The target was a cyclase family protein, and the binder was a helical miniprotein of 63 residues.

Target sequence: MTGDQDRRMSQLLAGSPKNWGRWGPNDQVGALNFLTNAEVLRGVRAIRQGKVITCGELIASPTGDPIFPSRTQPKRSNTQDRGDYDSGRLKPLPGGAQYADDQITMFLQGSTQYDALGHVWYEDQIWNGYPASETIGGMNKASIEPIAERGIVGRGVLLDMAAYKGKFALEKGDTLGLEDILGAAKKQGVTIEKHDVLCMRIGFLQLLHTQGPQKFYADFNEPGMIYSPELVDWFHKMEIPALCTDTISNEMDFDPETGMQVTLHCALMRNLGITFNEICNFEALAKDCHADGQWDFLYVAAPLKVHQGTGSPVNVVAIK

Starting binder sequence: GYTFEAILTKMTKEMLEAYLEELKFQLREHKRLAGPNPSEGEKIHMGVIEKRMAQTKAALAKV

The predicted pose of the binder on its target:
């Protein structure tokens, strides 16, 4: 439906900041431009012990991946294995060697991933003002490819929002705002600095992993941040390059005051160029951070170089 | 925390109609991509979409 356009998003965000043009008219990586070589070195200085902790979810899990319900589950299948040699469908290679192969079909926006900056739009324009028509048939501008070519490396800071609220995990419909972010940082004794990659543990994936997909998706309303002008202004002033959470949308998908969908995707990603890293599993990282009191680390993400892709799976690495 | 039903009460008739059309599209595409033998995870996903369609239709009836 392209004939009638709902303008409520443009009205709400009319005064919201934009980083469009900040890095030139041809920019396709947005706020990741803040992650200079100096910021990579600042991240390296957070390494104290050489601990490596990965934050990716298992892809093609036997119990189901935590994905937006409109998207299908990843499907992994063998194309050949020992059974094919046993049955005689395949003969050993010259010299007697044998091998197994497989393939996977999945949404690029499924499981732990980075969004391309062109992923969400309003008023027919994606990141940096490119026309939304650039997404037709393959994302020609602001795809995951330039982000993947660059990589995402800097100082990460983890905020355990569930712990801040005195919970094992935030519950369906729980909301977070700027005061919660600042309060959690203060309680944890960590300073959020300019250009930090902001990571937030909501804990909601624990519902999936402890109680199964039926409970996880029942009356689904994922907890998360909600829109406010001061929250958006803070992300802008802090020059946050990427927002990383263990939830599917990094925000409460529908704003509880307006009923509008994906408001922070519009305000932070489309307008400010902040790249979203979603469905991270922060349980192991949070456990380690609670144990030693260190909440910063070197954040390393290498999305796959998927041509014209709208996003990419990633296995985020934290080193502390 | 906010329930999804509570959020629906904040939506105008026009927003509810738009969301219902979005859900119809999501269900058609999910069925097309899942094929004739959907997995348990895919059945759960379609169930979520269908329940949201029912909730949205109920909210539309009240406006």
């Amino acid at each position: 439906m392209t004939g009638d356009q709902d303008r409520r998003m443009s009205q709400l965000l009319a005064g919201s900041p934009k980083n469009w043009g900040r890095w030139g008219p041809n920019d396709q990586v947005g706020a990741l431009n803040f992650l200079t070589n100096a910021e990579v070195l600042r991240g390296v200085r957070a390494i104290r012990q050489g601990k490596v902790i990965t934050c990716g979810e298992l892809i093609a899990s036997p119990t189901g991946d935590p994905i937006f319900p409109s998207r299908t589950q990843p499907k992994r299948s063998n194309t050949q294995d020992r059974g094919d040699y046993d049955s005689g469908r395949l003969k050993p290679l010259p010299g007697g060697a044998q091998y197994a192969d497989d393939q996977i079909t999945m949404f690029l926006q499924g499981s732990t991933q980075y969004d391309a900056l062109g992923h969400v739009w309003y008023e027919d324009q994606i990141w940096n003002g490119y026309p939304a028509s650039e997404t037709i048939g393959g994302m020609n501008k602001a795809s995951i490819e330039p982000i993947a070519e660059r990589g995402i490396v800097g100082r990460g800071v983890l905020l355990d929002m569930a712990a801040y609220k005195g919970k094992f995990a935030l519950e369906k419909g729980d909301t977070l705002g700027l005061e919660d972010i600042l309060g959690a940082a203060k309680k944890q004794g960590v300073t959020i600095e300019k250009h930090d990659v902001l990571c937030m543990r909501i804990g909601f994936l624990q519902l999936l992993h402890t109680q199964g997909p039926q409970k996880f998706y029942a009356d689904f309303n994922e907890p998360g941040m909600i829109y406010s002008p001061e929250l958006v202004d803070w992300f802008h002033k802090m020059e946050i390059p990427a927002l990383c959470t263990d939830t599917i949308s990094n925000e409460m998908d529908f704003d509880p005051e307006t009923g509008m969908q994906v408001t922070l995707h519009c305000a932070l990603m489309r307008n400010l160029g902040i790249t979203f890293n979603e469905i991270c599993n922060f349980e192991a990282l949070a456990k380690d951070c609670h144990a030693d009191g260190q909440w910063d680390f070197l954040y390393v993400a290498a999305p796959l170089k998927v041509h014209q892709g709208t996003g990419s799976p990633v296995n985020v690495v934290a080193i502390k | 925390g906010y329930t999804f039903e509570a959020i629906l009460t904040k939506m105008t008739k026009e927003m509810l109609e738009a969301y219902l059309e979005e859900l119809k599209f999501q269900l058609r595409e999910h069925k097309r991509l899942a094929g004739p033998n959907p997995s348990e995870g895919e059945k759960i996903h379609m169930g979520v979409i269908e329940k949201r369609m029912a909730q949205t239709k109920a909210a539309l009836a009240k406006v």

The site consisted mostly of target loops. The binder's N-terminal region and first helix lay against the target loop from Phe254 to Met260. Its second helix met target Ser70 to Thr72, and its third bridged that same loop and the target segment from Pro213 to Phe220. Every structure here was predicted, and each change in binding was judged from a modelled interface, with nothing measured at the bench.

## Candidate 1: p.Arg52Glu

The mutation p.Arg52Glu, in the binder's third helix, was computed to be strongly unfavorable against the starting design, the first incumbent. Arg52 had donated a hydrogen bond to the backbone of target Phe220, and with glutamate the binder could not be placed reliably. A shorter, negative side chain cannot donate to a backbone carbonyl, which may explain the loss.

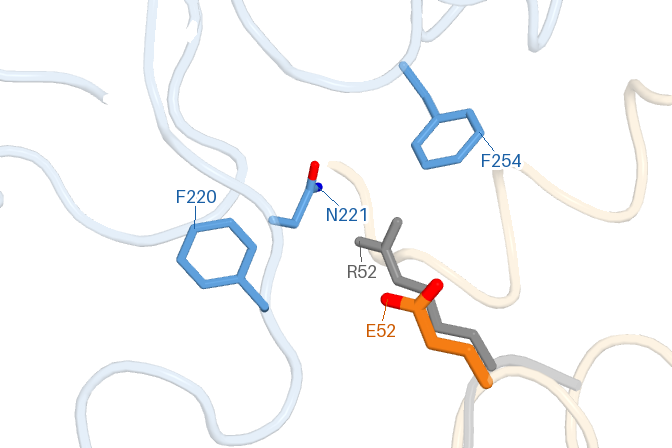
The p.Arg52Glu site, with the old side chain in gray, the new one in orange, and target Phe220, Asn221 and Phe254 in blue. Each close-up shows one of several predicted models, with close polar atoms joined by dashes; the discussion ignores those that don't recur across predictions.

## Candidate 2: p.Ile7Tyr

In the first helix, p.Ile7Tyr gave a strongly unfavorable prediction. Ile7 had rested against target Phe254 and Pro256, whereas tyrosine kept only Phe254 and hydrogen-bonded to target Gln261. Binder His30 gained a bond to the backbone of target Pro69, but binder Tyr2, Lys10 and Met11 lost their respective contacts with target Gly173, Glu257 and Gly259. The larger ring probably pushed its neighbors off the surface.

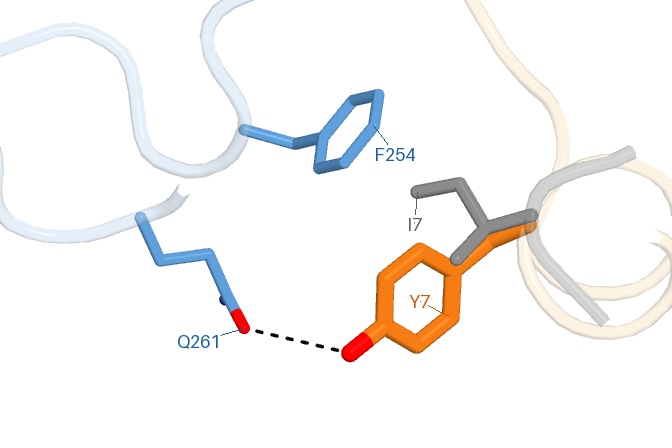
The p.Ile7Tyr site beside target Phe254 and Gln261, with the old binder laid onto the new pose.

## Candidate 3: p.Lys10Ala and p.Met15Trp

Together, p.Lys10Ala in the first helix and p.Met15Trp in the second were computed to be unfavorable. Alanine gave up the lysine's contact with target Glu257. Met15 had nestled against target Arg8, Gly259 and Met260, while tryptophan only grazed the target's N-terminus. The binder shifted, and its Tyr2 traded target Gly173, Thr175 and Asn221 for Thr258 and Gly259. The rigid indole may have fitted poorly, though neither mutation was tested alone.

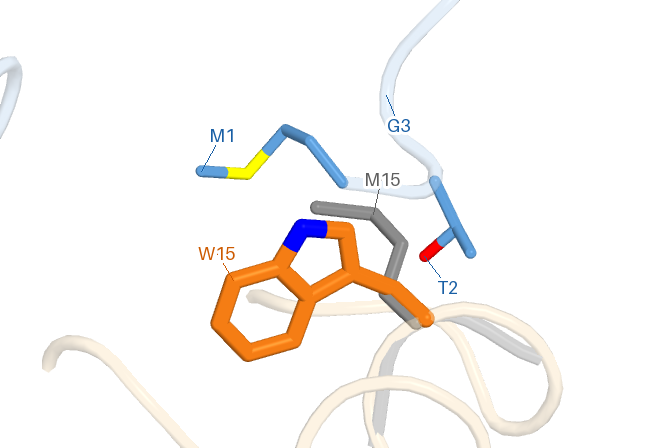
The p.Met15Trp site near target Met1, Thr2 and Gly3, with the old binder laid onto the new pose.

## Candidate 4: p.Tyr2Phe and p.Phe4Met

The pairing of p.Tyr2Phe in the N-terminal loop with p.Phe4Met in the first helix was computed to be neutral, so the incumbent stayed. Without the hydroxyl, binder position 2 lost its hydrogen bond to target Glu257, but retained its backbone bonds to target Gly173 and Asn221 and its packing against Thr175 and Pro256. Binder Met4 still covered target Phe254 and also reached Asn221. Both replacements seemed to preserve the essential nonpolar contacts.

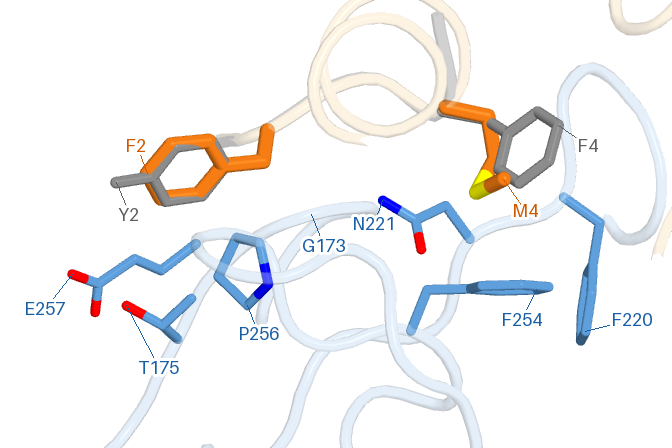
The p.Tyr2Phe and p.Phe4Met sites among target Gly173, Thr175, Asn221, Phe254, Pro256 and Glu257.

## Candidate 5: p.Met11Val

A strongly unfavorable result was computed for p.Met11Val, in the loop joining the first two helices. Met11 had lain against target Gly259, and the valine variant found no dependable binding position. Glycine leaves its backbone exposed to a long, flexible side chain, and short, beta-branched valine may have failed to reach it or strained the binder's loop.

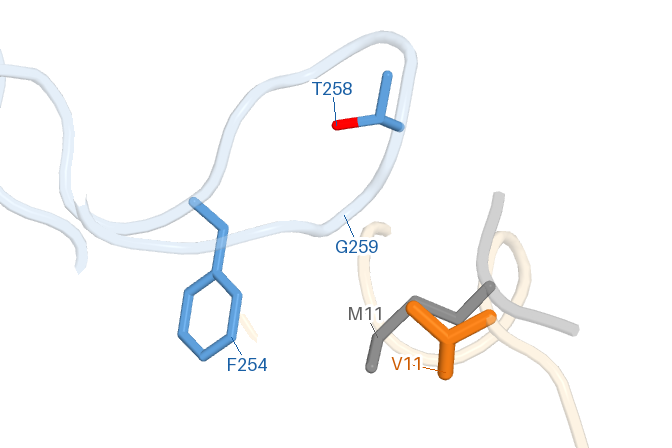
The p.Met11Val site with target Phe254, Thr258 and Gly259.

## Candidate 6: p.Met15Ile and p.Gly41Tyr

Combining p.Met15Ile with p.Gly41Tyr, in the third helix, was computed to be highly unfavorable. In the incumbent, Met15 contacted target Arg8, Gly259 and Met260, and Gly41 just brushed target Gln73. The new complex was too uncertain to read. Branching at position 15, a bulky ring at position 41, or both could have been responsible.

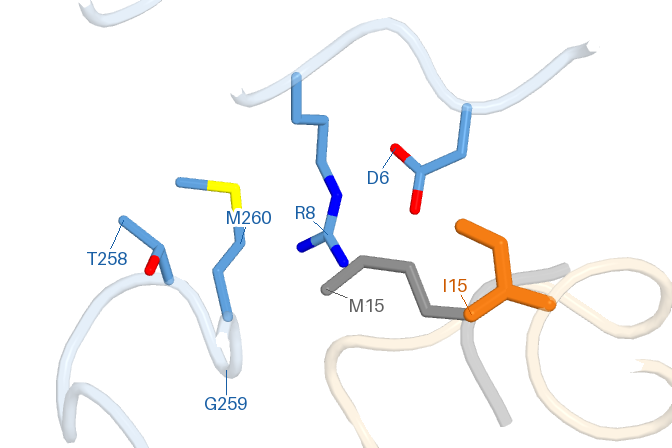
The p.Met15Ile site with target Asp6, Arg8, Gly259 and Met260.

## Candidate 7: p.Arg52Lys

The charge-preserving p.Arg52Lys was computed to be unfavorable. Lysine lost the hydrogen bond to the backbone of target Phe220 and scarcely reached that residue, while binder Ile7 came away from target Pro256. The penalty was milder than with glutamate, but positive charge alone appeared insufficient. Arginine's length and guanidinium group probably mattered.

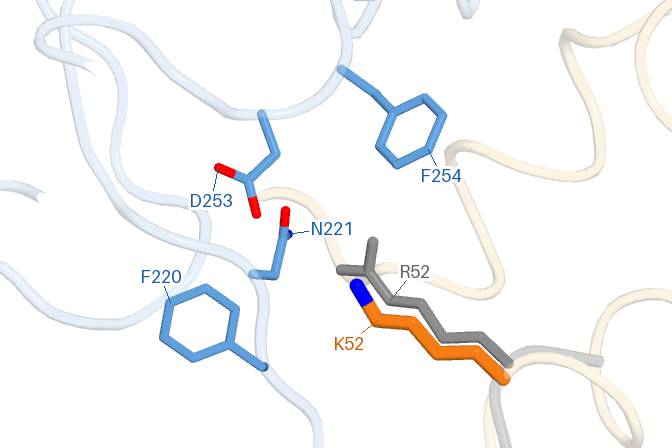
The p.Arg52Lys site with target Phe220, Asn221, Asp253 and Phe254.

## Candidate 8: p.Met11Lys and p.Arg52Ala

For p.Met11Lys with p.Arg52Ala, the prediction was strongly unfavorable. The first put a charge where methionine had touched target Gly259, and the second removed the group that bonded to target Phe220. No trustworthy arrangement emerged. Single mutations at each position had already fared poorly, so either could have contributed.

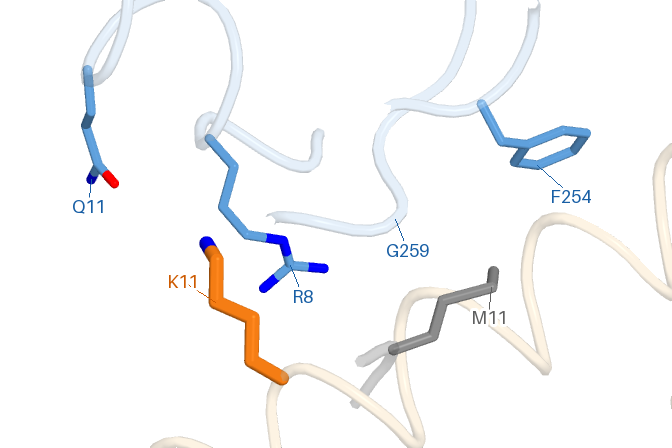
The p.Met11Lys site near target Arg8, Gln11, Phe254 and Gly259, with the variant laid onto the earlier design's pose.

## Candidate 9: p.Tyr2Phe and p.Met11Ile

The candidate carrying p.Tyr2Phe and p.Met11Ile was computed to be highly unfavorable, leaving the starting design as incumbent. Its placement was too doubtful to tell whether the contacts around target Gly173 and Gly259 survived. Because phenylalanine at binder position 2 had been tolerated in candidate 4, the likelier cause was isoleucine, which is hydrophobic like methionine but branched like valine.

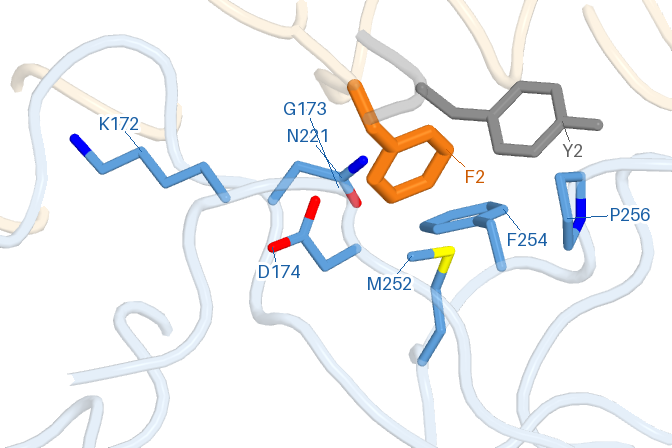
The p.Tyr2Phe site near target Gly173, Asn221 and Pro256, with the variant laid onto the earlier design's pose.

## Candidate 10: p.Gln26His

In the second helix, p.Gln26His was computed to be favorable, and this candidate became the incumbent. Histidine lay against target Ser70 just as glutamine had, and binder His45 gained packing against target Gln73. Either polar side chain is a reasonable neighbor for serine, and these small differences did not clearly explain the gain.

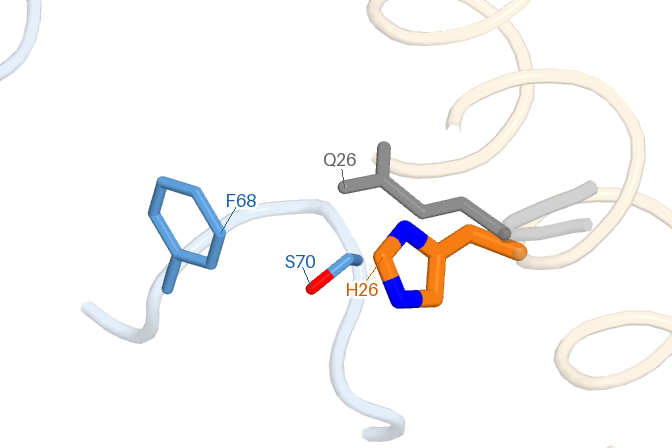
The p.Gln26His site with target Phe68 and Ser70.

## Candidate 11: p.His26Gln and p.Glu42Asn

The reversion p.His26Gln, joined by p.Glu42Asn in the third helix, gave a favorable prediction and was carried forward. Binder position 26 still touched target Ser70. Like the incumbent's glutamate, Asn42 packed against target Thr72 and Gln73 and bonded to the Gln73 backbone, while binder Leu33 lost contact with Thr72.

The new incumbent differed from the start only by p.Glu42Asn, which therefore accounted for its advantage over that design. A shorter, neutral amide may suit this stretch of backbone, although the contacts did not reveal the reason.

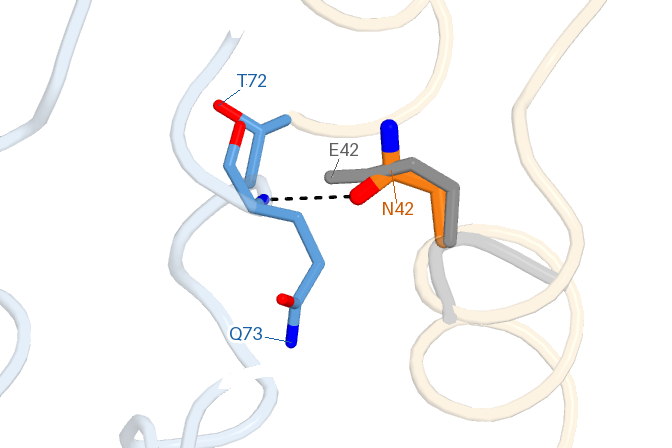
The p.Glu42Asn site with target Thr72 and Gln73.

## Candidate 12: p.Ala34Ser and p.Gly41Met

Adding p.Ala34Ser in the second helix and p.Gly41Met in the third was computed to be favorable, and both entered the incumbent. Binder position 34 stayed peripheral, skimming target Thr72 and now Lys75. Where glycine had hardly met target Gln73, Met41 settled against target Gly64, Gln73 and Pro213. Binder His45 gave up its backbone bonds to target Pro69 and Arg71 and its packing against Gln73. Methionine plausibly filled vacant space and outweighed those losses, but its effect was not separated from the serine's.

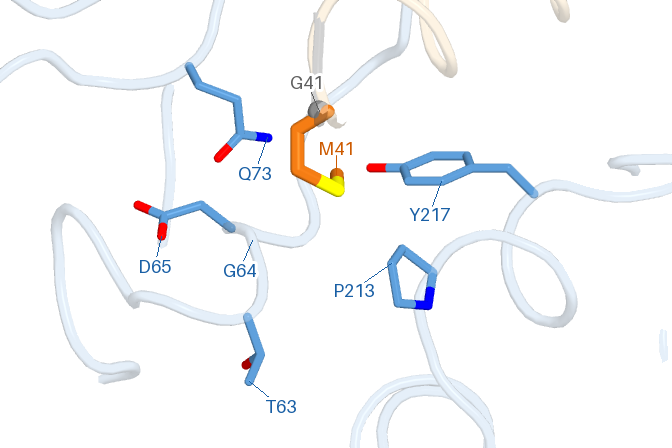
The p.Gly41Met site with target Gly64, Gln73, Pro213 and Tyr217.

## Candidate 13: p.Tyr2Leu

The computed effect of p.Tyr2Leu was neutral, and the incumbent was retained. Leucine lost the tyrosine's packing against target Thr175 but kept Pro256, along with the backbone-mediated bonds to target Gly173 and Asn221. Binder Lys10 picked up target Thr258. As in candidate 4, the main chain at position 2 seemed to matter more than the choice of hydrophobic side chain.

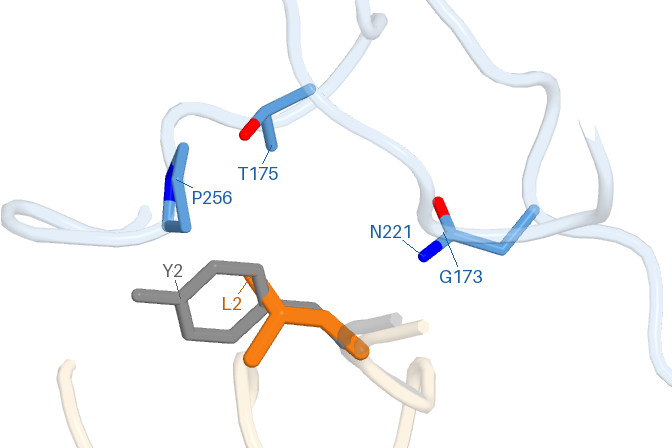
The p.Tyr2Leu site with target Gly173, Thr175, Asn221 and Pro256.

## Candidate 14: p.Phe4Tyr and p.Ala18Leu

Introducing p.Phe4Tyr in the first helix and p.Ala18Leu in the second was computed to be unfavorable, and neither was kept. Tyrosine preserved the contact with target Phe254, and leucine reached target Asp6 where alanine had had no consistent partner. Binder Arg52 also gained a salt bridge to target Asp253. These contacts did not account for the decline, though a hydroxyl near a nonpolar patch or a leucine beside a carboxylate might carry a desolvation cost.

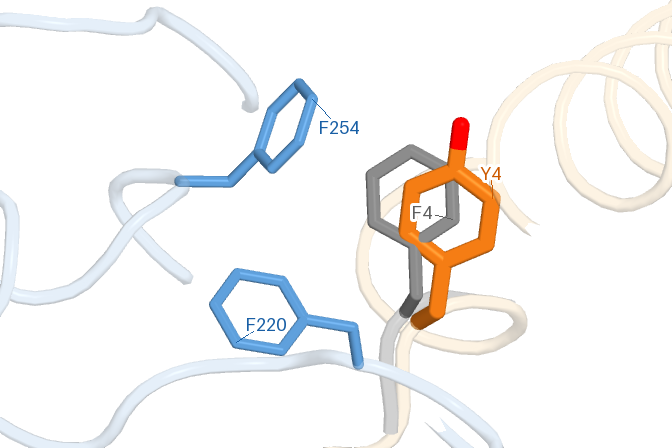
The p.Phe4Tyr site with target Phe220 and Phe254.

## Final design and target preferences

The best design was candidate 12, carrying p.Ala34Ser, p.Gly41Met and p.Glu42Asn. It was computed to be far more favorable than the start, and its interface was predicted with confidence.

Final binder sequence: GYTFEAILTKMTKEMLEAYLEELKFQLREHKRLSGPNPSEMNKIHMGVIEKRMAQTKAALAKV

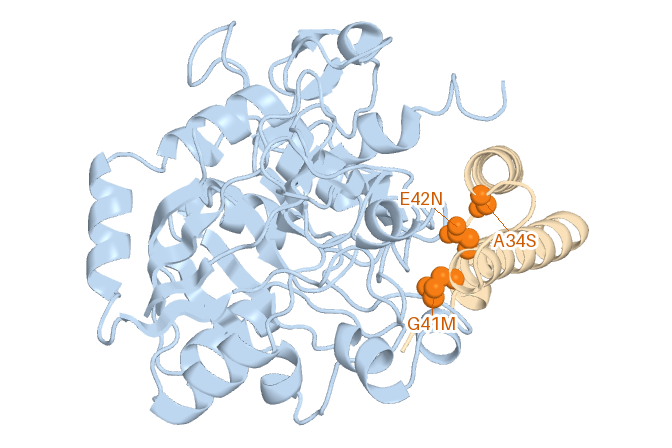
The whole final complex, with the target in pale blue, the binder in pale orange, and side chains that differ from the start as orange spheres.

Along the target loop from Phe254 to Met260, the predictions favored closely fitted nonpolar residues: binder Phe4, Ile7 and Tyr19 around Phe254, and flexible Met11 and Met15 over Gly259. Binder position 2 bonded through its backbone and accepted tyrosine, phenylalanine or leucine.

Against target Pro69 to Gln73, they favored polar binder residues, namely glutamine or histidine at 26, His30, Asn42 and His45, with Met41 and Ser34 favored as a pair. Binder Ile44 and Val48 covered target Tyr217, and binder Lys51 paired with target Asp219, although these three, like Tyr19, His30 and His45, were never varied. Arginine was the preferred residue at binder position 52, where it reached the target Phe220 backbone.

The predictions argued against shortening Arg52 or reversing its charge, beta-branching at position 11, and tyrosine at position 7. Less certainly, since it was only changed in pairs, they also argued against replacing Met15. Added contacts alone did not ensure better predicted binding.